A helical methionine sits at the heart of this site, with binder side chains closing around it. It belongs to our target, an ADF-H domain-containing protein from Triparma, and the binder is a 73-residue, three-helix miniprotein. Every structure and binding outcome here is predicted; none is measured.

Target sequence: MEQQQDNHTKTGGEKLVDNNKVAALPTAESITADITTTFNNLKLRRKHKYMVFKLAADESGTVEIEKLGDPKATQDEFLSSLPNSDCRFAIYDYDYKSTDGRPQSKLWFISWLPDNSTPHNMMAYSAAKGVFRDRFTGVFDLMAKKIEDVEVALGLRKEEEEESSSDFEDD

Starting binder: QPLSRAERAEKLYSLFKELFDFLFRKNGSIGLEGLMNYDPEAIEDEEDREEFIRKRKEFKALLKELMEEEAQQ

Predicted structure:
């Protein structure tokens, strides 16, 4: 009896009832213990390089783990896991060096809301973000609409490229 | 002819995206709660501020209407 059902509204399950439901409830109680345990493995034991999440298709507000990155996963693998026209949440364990050369780690919580996603999808993820994000301690928040936003956060894109590639040269 | 629930939901989502895209250009990281509670005085351009206020009011009214209908089921 896994009344898991954290959201345990008595039966908690009738959430897949209607595709026209506008209030996607951030049912934090329906977030499975699996997500919390997996996050702790990523954060404390470095067992995963990243996690990618999606909202359940039944519009219950439930968040599911879609993919877990191997500890040696490349940044390019992670970038490829973000679909061009669909929203996701993700957590990425970013390794970098501080200005004094010390190795550092920064956990990004990423809301991936690409411009090509549907307005419904964007609203659903934006509604779920607050409750979902708040369950993760020690993360830095990033909202991204294009892959370049993520690349900058991961140190793969330099801000100088924005200024050097001005339209002014062509105009 | 009154708009169907699906048509009103599509209108709701379209208003959301307009408001979201506007705020994203200004602030970068904002969710639905932040959008709902955003202080219009932070919008410097008066024309943009007035349009934001009007569209968010329309969005909130439509959201309330649709949520009340859903609660009747």
């Amino acid at each position: 009896m896994e009344q898991q059902q954290d959201n345990h509204t008595k039966t908690g399950g009738e959430k897949l009832v209607d595709n026209n439901k506008v209030a996607a409830l951030p049912t934090a109680e329906s977030i499975t213990a699996d997500i919390t345990t997996t996050f702790n493995n990523l954060k404390l034991r470095r067992k995963h390089k990243y996690m990618v999440f999606k909202l359940a298709a039944d519009e219950s507000g439930t968040v599911e783990i879609e993919k877990l990155g191997d500890p040696k996963a490349t940044q390019d693998e992670f970038l490829s896991s973000l679909p061009n026209s669909d929203c996701r949440f993700a957590i990425y364990d970013y390794d970098y060096k501080s200005t004094d050369g010390r190795p550092q780690s920064k956990l990004w919580f990423i809301s991936w809301l690409p411009d090509n996603s549907t307005p419904h999808n964007m609203m659903a993820y934006s509604a779920a973000k607050g409750v979902f994000r708040d369950r993760f301690t020690g993360v830095f928040d990033l909202m991204a609409k294009k892959i370049e936003d993520v690349e900058v956060a991961l140190g793969l894109r330099k801000e100088e490229e924005e200024e050097s590639s001005s339209d002014f040269e062509d105009d | 002819q009154p708009l169907s629930r699906a048509e009103r939901a599509e209108k709701l989502y379209s208003l959301f995206k307009e408001l979201f895209d506007f705020l994203f250009r200004k602030n970068g990281s904002i969710g639905l709660e932040g959008l709902m509670n955003y202080d219009p005085e932070a919008i410097e351009d008066e024309e943009d501020r007035e349009e934001f206020i009007r569209k968010r009011k329309e969005f909130k009214a439509l959201l309330k209407e649709l949520m009340e209908e859903e609660a009747q089921q």

That methionine is target M123, surrounded by binder L12, Y13, F16, L32 and F59. The binder's first helix continues across target M122 toward M143 and K145. Each round mutates the current lead, initially this starting binder.

## Round 1: A6→L, G28→K

A6, in helix 1, grazes target N20, and G28, in the following loop, grazes target M143. The predicted interaction with the double mutant is essentially unaffected, so the lead stays. L6 finds no steady partner, and K28 only brushes target M143 and D149. The binder shifts, and its S29 loses a hydrogen bond to target K129 without evident net cost.

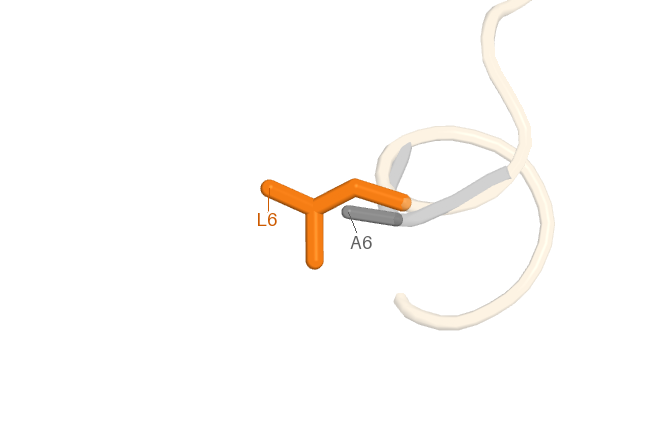
A6→L, with the old binder overlaid on the new pose, old side chain gray and new orange; target residues, blue in close-ups, are too distant to appear. Dashes in these pictures mark polar contacts in a single prediction; only those that persist from model to model count as bonds in the text.

## Round 2: R5→K, F16→L

In helix 1, R5 hydrogen-bonds to the backbone of target N20, while F16 lies against target M122, M123 and S126. The predicted outcome is a large loss of affinity, and the pair is dropped. The variant cannot be placed reliably. Leucine may underfill the space beside the methionines, but the shorter reach of lysine could also matter.

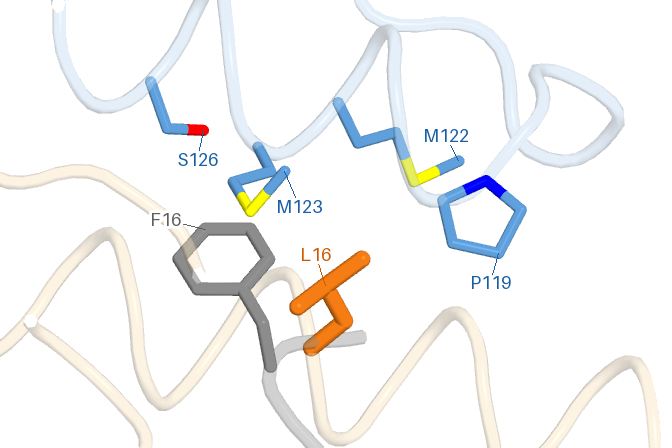
F16→L beside target P119, M122, M123 and S126.

## Round 3: D21→W

D21, in helix 1, forms a salt bridge with target K145 but also sits near the like-charged target D115. With tryptophan there, modelled binding appears greatly diminished, and the lead stands. No dependable pose emerges. Losing the salt bridge and adding a bulky ring probably outweigh any relief from repulsion.

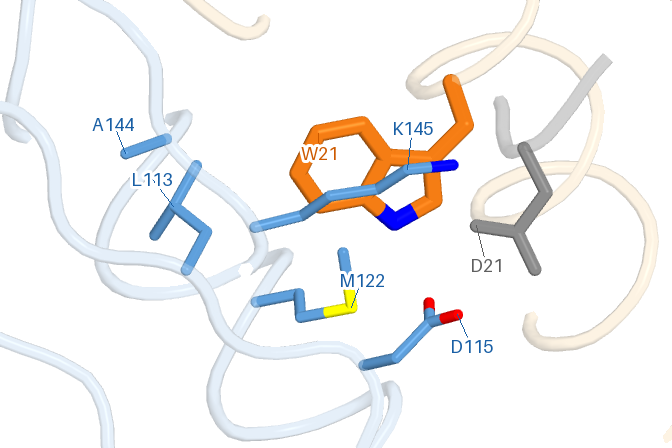
D21→W among target L113, D115, M122 and K145.

## Round 4: Y13→R, S29→F

Y13, in helix 1, rests on target P119, H120 and M123 and hydrogen-bonds to the K21 backbone. Loop residue S29 hydrogen-bonds to target K129. The computed interaction suffers badly, so neither mutation is kept. The pose is uncertain; putting charge on a largely nonpolar patch and a ring in place of a polar contact are both plausible causes.

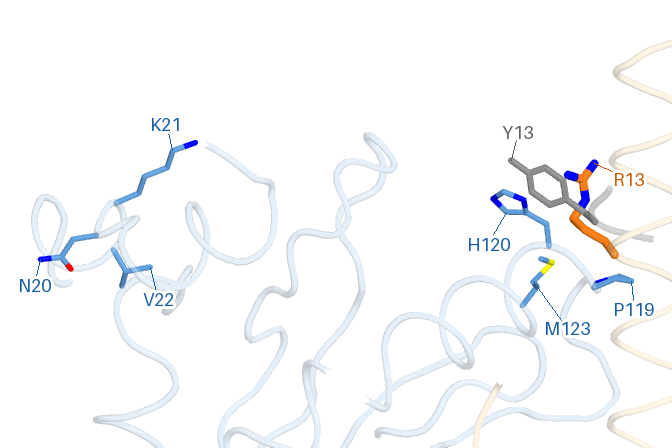
Y13→R with target K21, P119, H120 and M123.

## Round 5: A6→K, A9→M, F16→R, E70→F

A6 skims target N20, nearby A9 has no steady contact, F16 covers target M122 and M123, and E70 in helix 3 lies near the like-charged target D18. The prediction is a steep fall in affinity, and the set is discarded. No convincing complex forms. I suspect the charged arginine against the methionines, though its effect is not isolated.

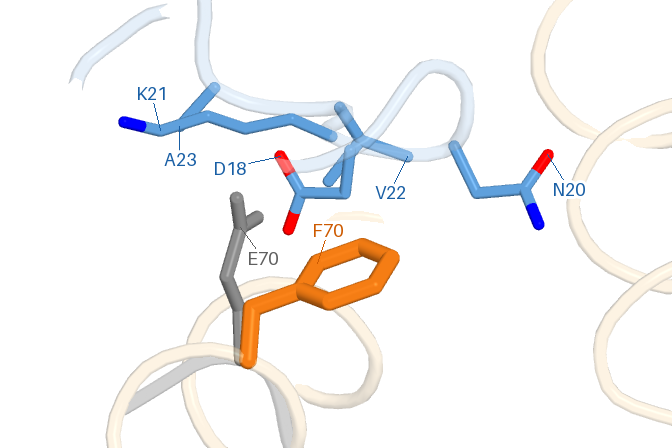
E70→F, overlaid on the earlier pose, near target D18, N20 and K21.

## Round 6: R56→H

R56, in helix 3, makes no lasting contact with the target. In the presence of histidine, predicted binding appears enhanced, and this variant becomes the current lead. H56 makes no lasting contact either, so direct contacts do not explain the gain.

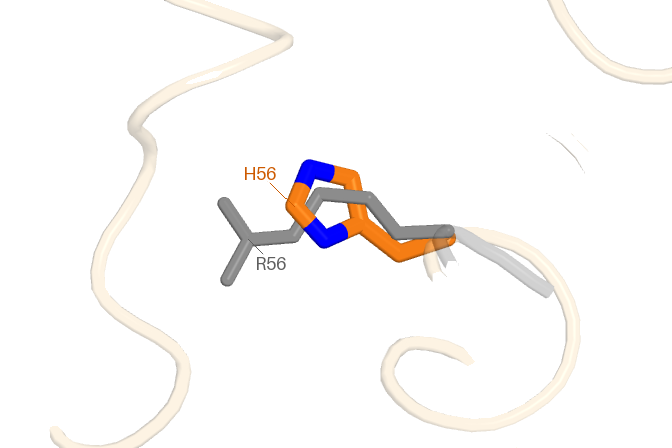
R56→H, with the old binder overlaid on the new pose and no target residue in range.

## Round 7: F22→N

In the current lead, F22 of helix 1 leans on D167 and F168 near the target's C terminus. The modelled interaction suffers heavily, and phenylalanine stays. N22 holds no steady contact, and the binder shifts. Asparagine gives up nonpolar surface and is a poor helix former, either of which might contribute.

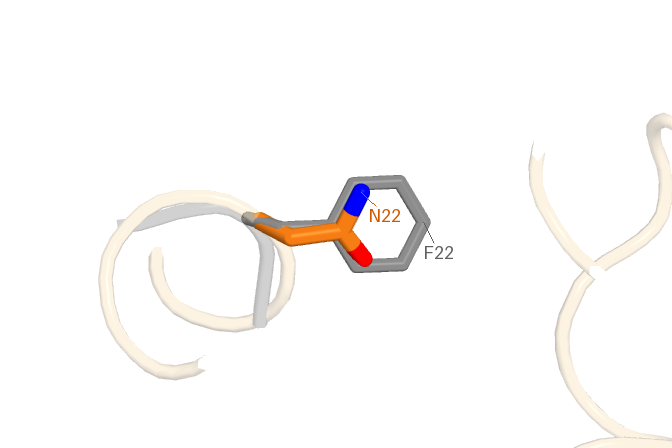
F22→N, with the old binder overlaid on the new pose and no target residue nearby.

## Round 8: D21→I, F22→V, L32→Q, F59→W

D21 pairs with target K145, and F22 meets the target's tail. L32 in helix 2 touches target A127 and shares a backbone hydrogen bond with S126, while F59 in helix 3 touches target M123. Predicted affinity drops sharply, leaving the lead unchanged. Without a trustworthy pose, I can only suggest the missing salt bridge or disturbed nonpolar packing.

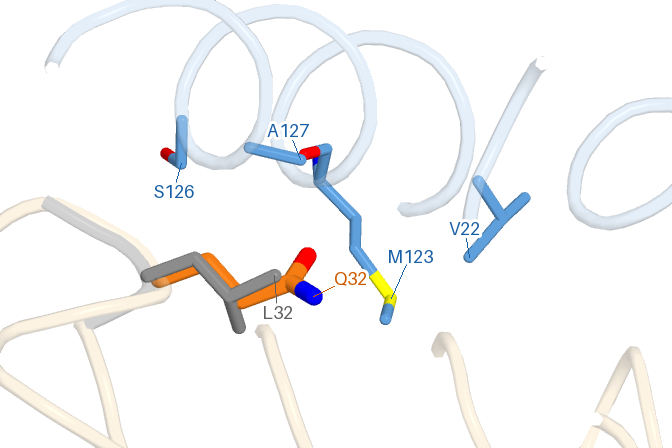
L32→Q, overlaid on the earlier pose, beside target V22, M123, S126 and A127.

## Round 9: F16→Q, F20→K

F16 covers target M122, M123 and S126; one turn along, F20 nestles among target L113, M122, M143 and K145. With both replaced, computed binding appears much weaker, and the pair is rejected. The binder finds no reliable placement, probably because polar side chains substitute poorly for rings on this methionine-rich surface.

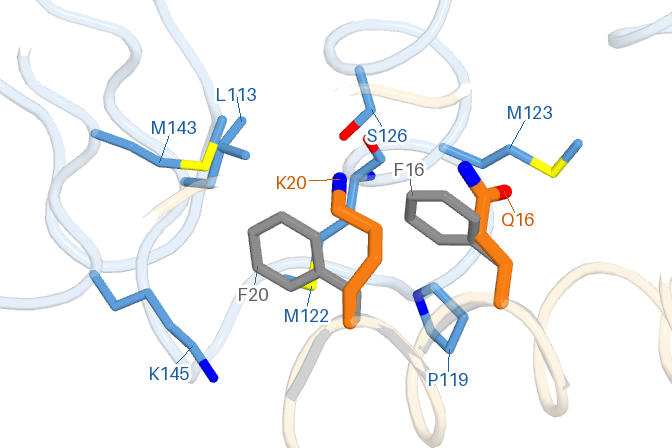
F16→Q and F20→K, overlaid on the earlier pose, with target L113, M122, M123, M143 and K145.

## Round 10: S29→N, G31→D

In the loop after helix 1, S29 hydrogen-bonds to target K129, and G31 just reaches target S126. The predicted interaction benefits greatly, and both mutations enter the current lead. In a shifted pose, N29 hydrogen-bonds to target K129 and D141 and rests on M143, while D31 lies against target K129. An amide can donate and accept hydrogen bonds, suiting this lysine and aspartate, and D31 may add favorable charge. Their shares of the gain cannot be separated.

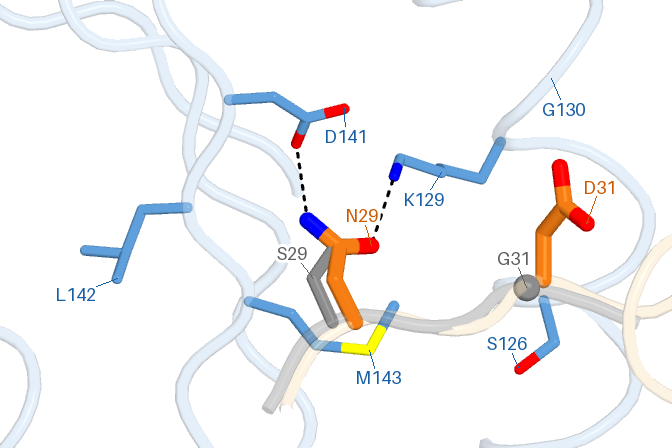
S29→N and G31→D with target S126, K129, D141 and M143.

## Round 11: L19→I, D45→N

Neither L19 in helix 1 nor loop residue D45 steadily touches the target. The predicted outcome is no appreciable change in affinity, so the lead stays. Both replacements also remain out of contact, as seems reasonable for conservative changes outside the interface.

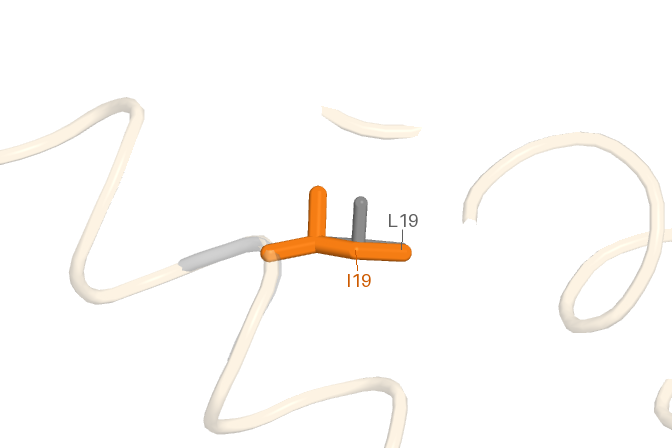
L19→I, with the old binder overlaid on the new pose and no target residue close enough to show.

## Round 12: E10→D, F22→I, K26→V, N27→V

These helix 1 residues all lack steady target contacts, including F22 in the current pose. With the four mutations present, modelled binding appears enhanced, and all are carried forward. None of the new side chains engages the target, but binder N29 gains a hydrogen bond to the backbone of target D141. An indirect adjustment of the loop may be responsible. Unlike the earlier asparagine, isoleucine also keeps position 22 nonpolar.

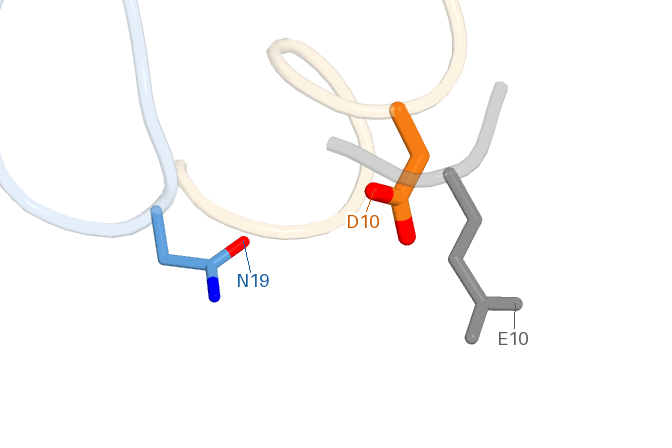
E10→D with target N19.

## Round 13: D10→T

The newly installed D10 has no stable partner on the target. The computed interaction with the threonine variant is about the same, and aspartate is retained. T10 has no partner either, suggesting a tolerant position.

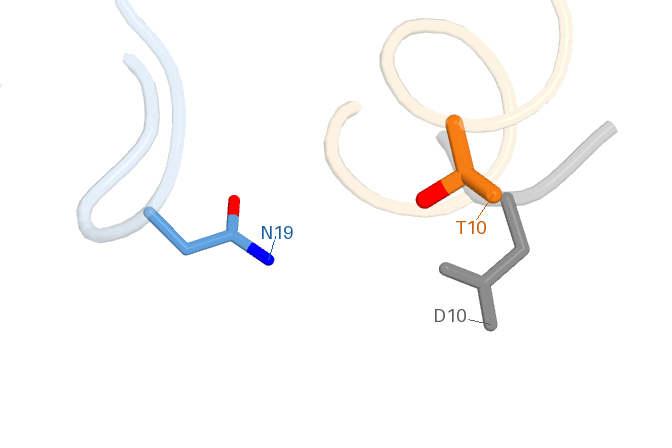
D10→T with target N19.

## Round 14: Q1→S, M67→K

Q1 at the N terminus and M67 in helix 3 make no persistent target contacts. Expected affinity is essentially unchanged, and neither mutation is adopted. S1 stays free and K67 merely brushes target L25, presumably too lightly to matter.

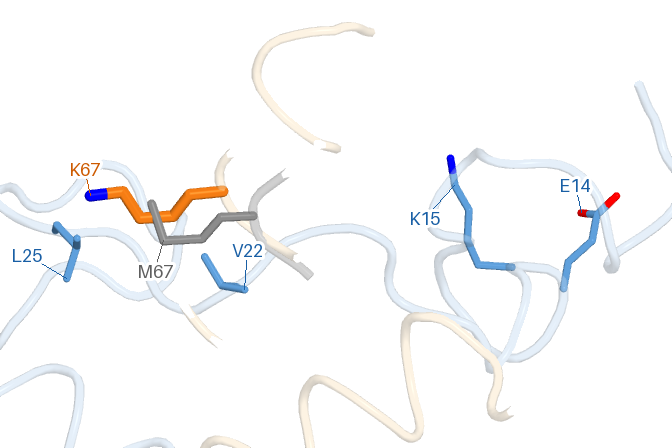
M67→K near target E14, K15, V22 and L25.

## Round 15: F24→W, D31→P

F24, late in helix 1, lies on target M143 and K145, and loop residue D31 lies against target K129. With these mutations, predicted binding appears greatly diminished, so the lead holds. W24 adds target A144, binder L12 picks up target V22, and P31 only grazes target K129 and M143. The pose shifts, however, and binder N29 loses all its hydrogen bonds to the target. That loss likely outweighs the extra packing; either the larger ring or the rigid proline could cause it.

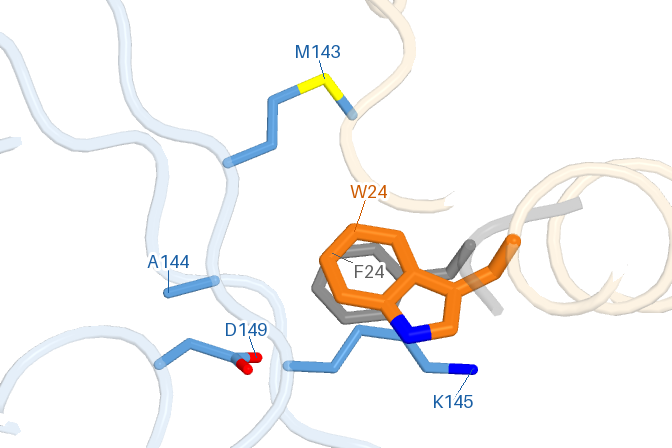
F24→W beside target M143, A144, K145 and D149.

## Round 16: A9→I, S14→N

In helix 1, A9 has no steady contact and S14 skims target P119. The modelled interaction is largely unaffected, and the pair is not kept. I9 settles against target N20 and K21, while N14 still skims P119. Binder R5 bonds to the target N20 backbone, and binder L12 and L66 reach target V22. Added contact with this N-terminal stretch apparently buys little.

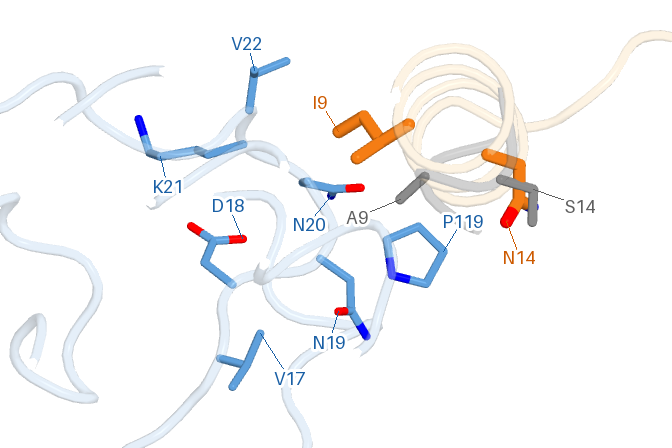
A9→I and S14→N with target N20, K21, V22 and P119.

## What this target wants

The best design is the round 12 lead, carrying E10→D, F22→I, K26→V, N27→V, S29→N, G31→D and R56→H. It is predicted to bind far better than the starting design, with a confidently modelled interface.

Final binder: QPLSRAERADKLYSLFKELFDILFRVVGNIDLEGLMNYDPEAIEDEEDREEFIRKHKEFKALLKELMEEEAQQ

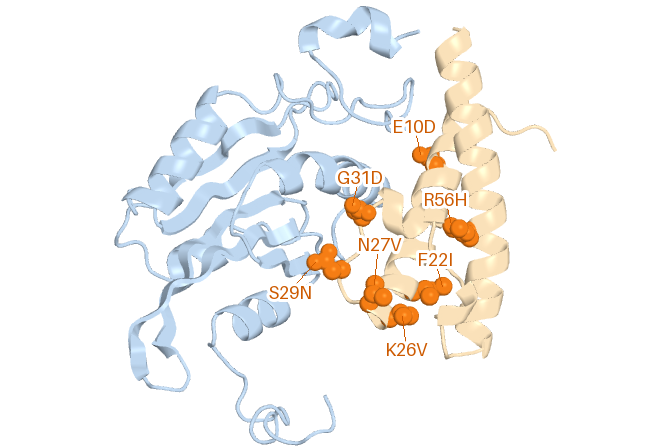
The final complex, with the target pale blue, the binder pale orange and side chains that differ from the start as orange spheres.

The predictions favor an aromatic stripe of binder Y13, F16, F20 and F24 over target P119, M122, M123 and M143, with binder L12, L32 and F59 completing the nonpolar cover around M123. They also favor polar anchors at its edges: binder D21 paired with target K145, and a loop presenting N29 to target K129 and D141, with D31 alongside. Outside the interface, they prefer histidine to arginine at binder position 56 and seem to favor a nonpolar residue at 22.

They disfavor tryptophan at 21, asparagine at 22, and variants that replace the aromatic stripe or pull N29 from its partners, although those last warnings rest on combined mutations. Extra peripheral contact alone brings no clear predicted gain.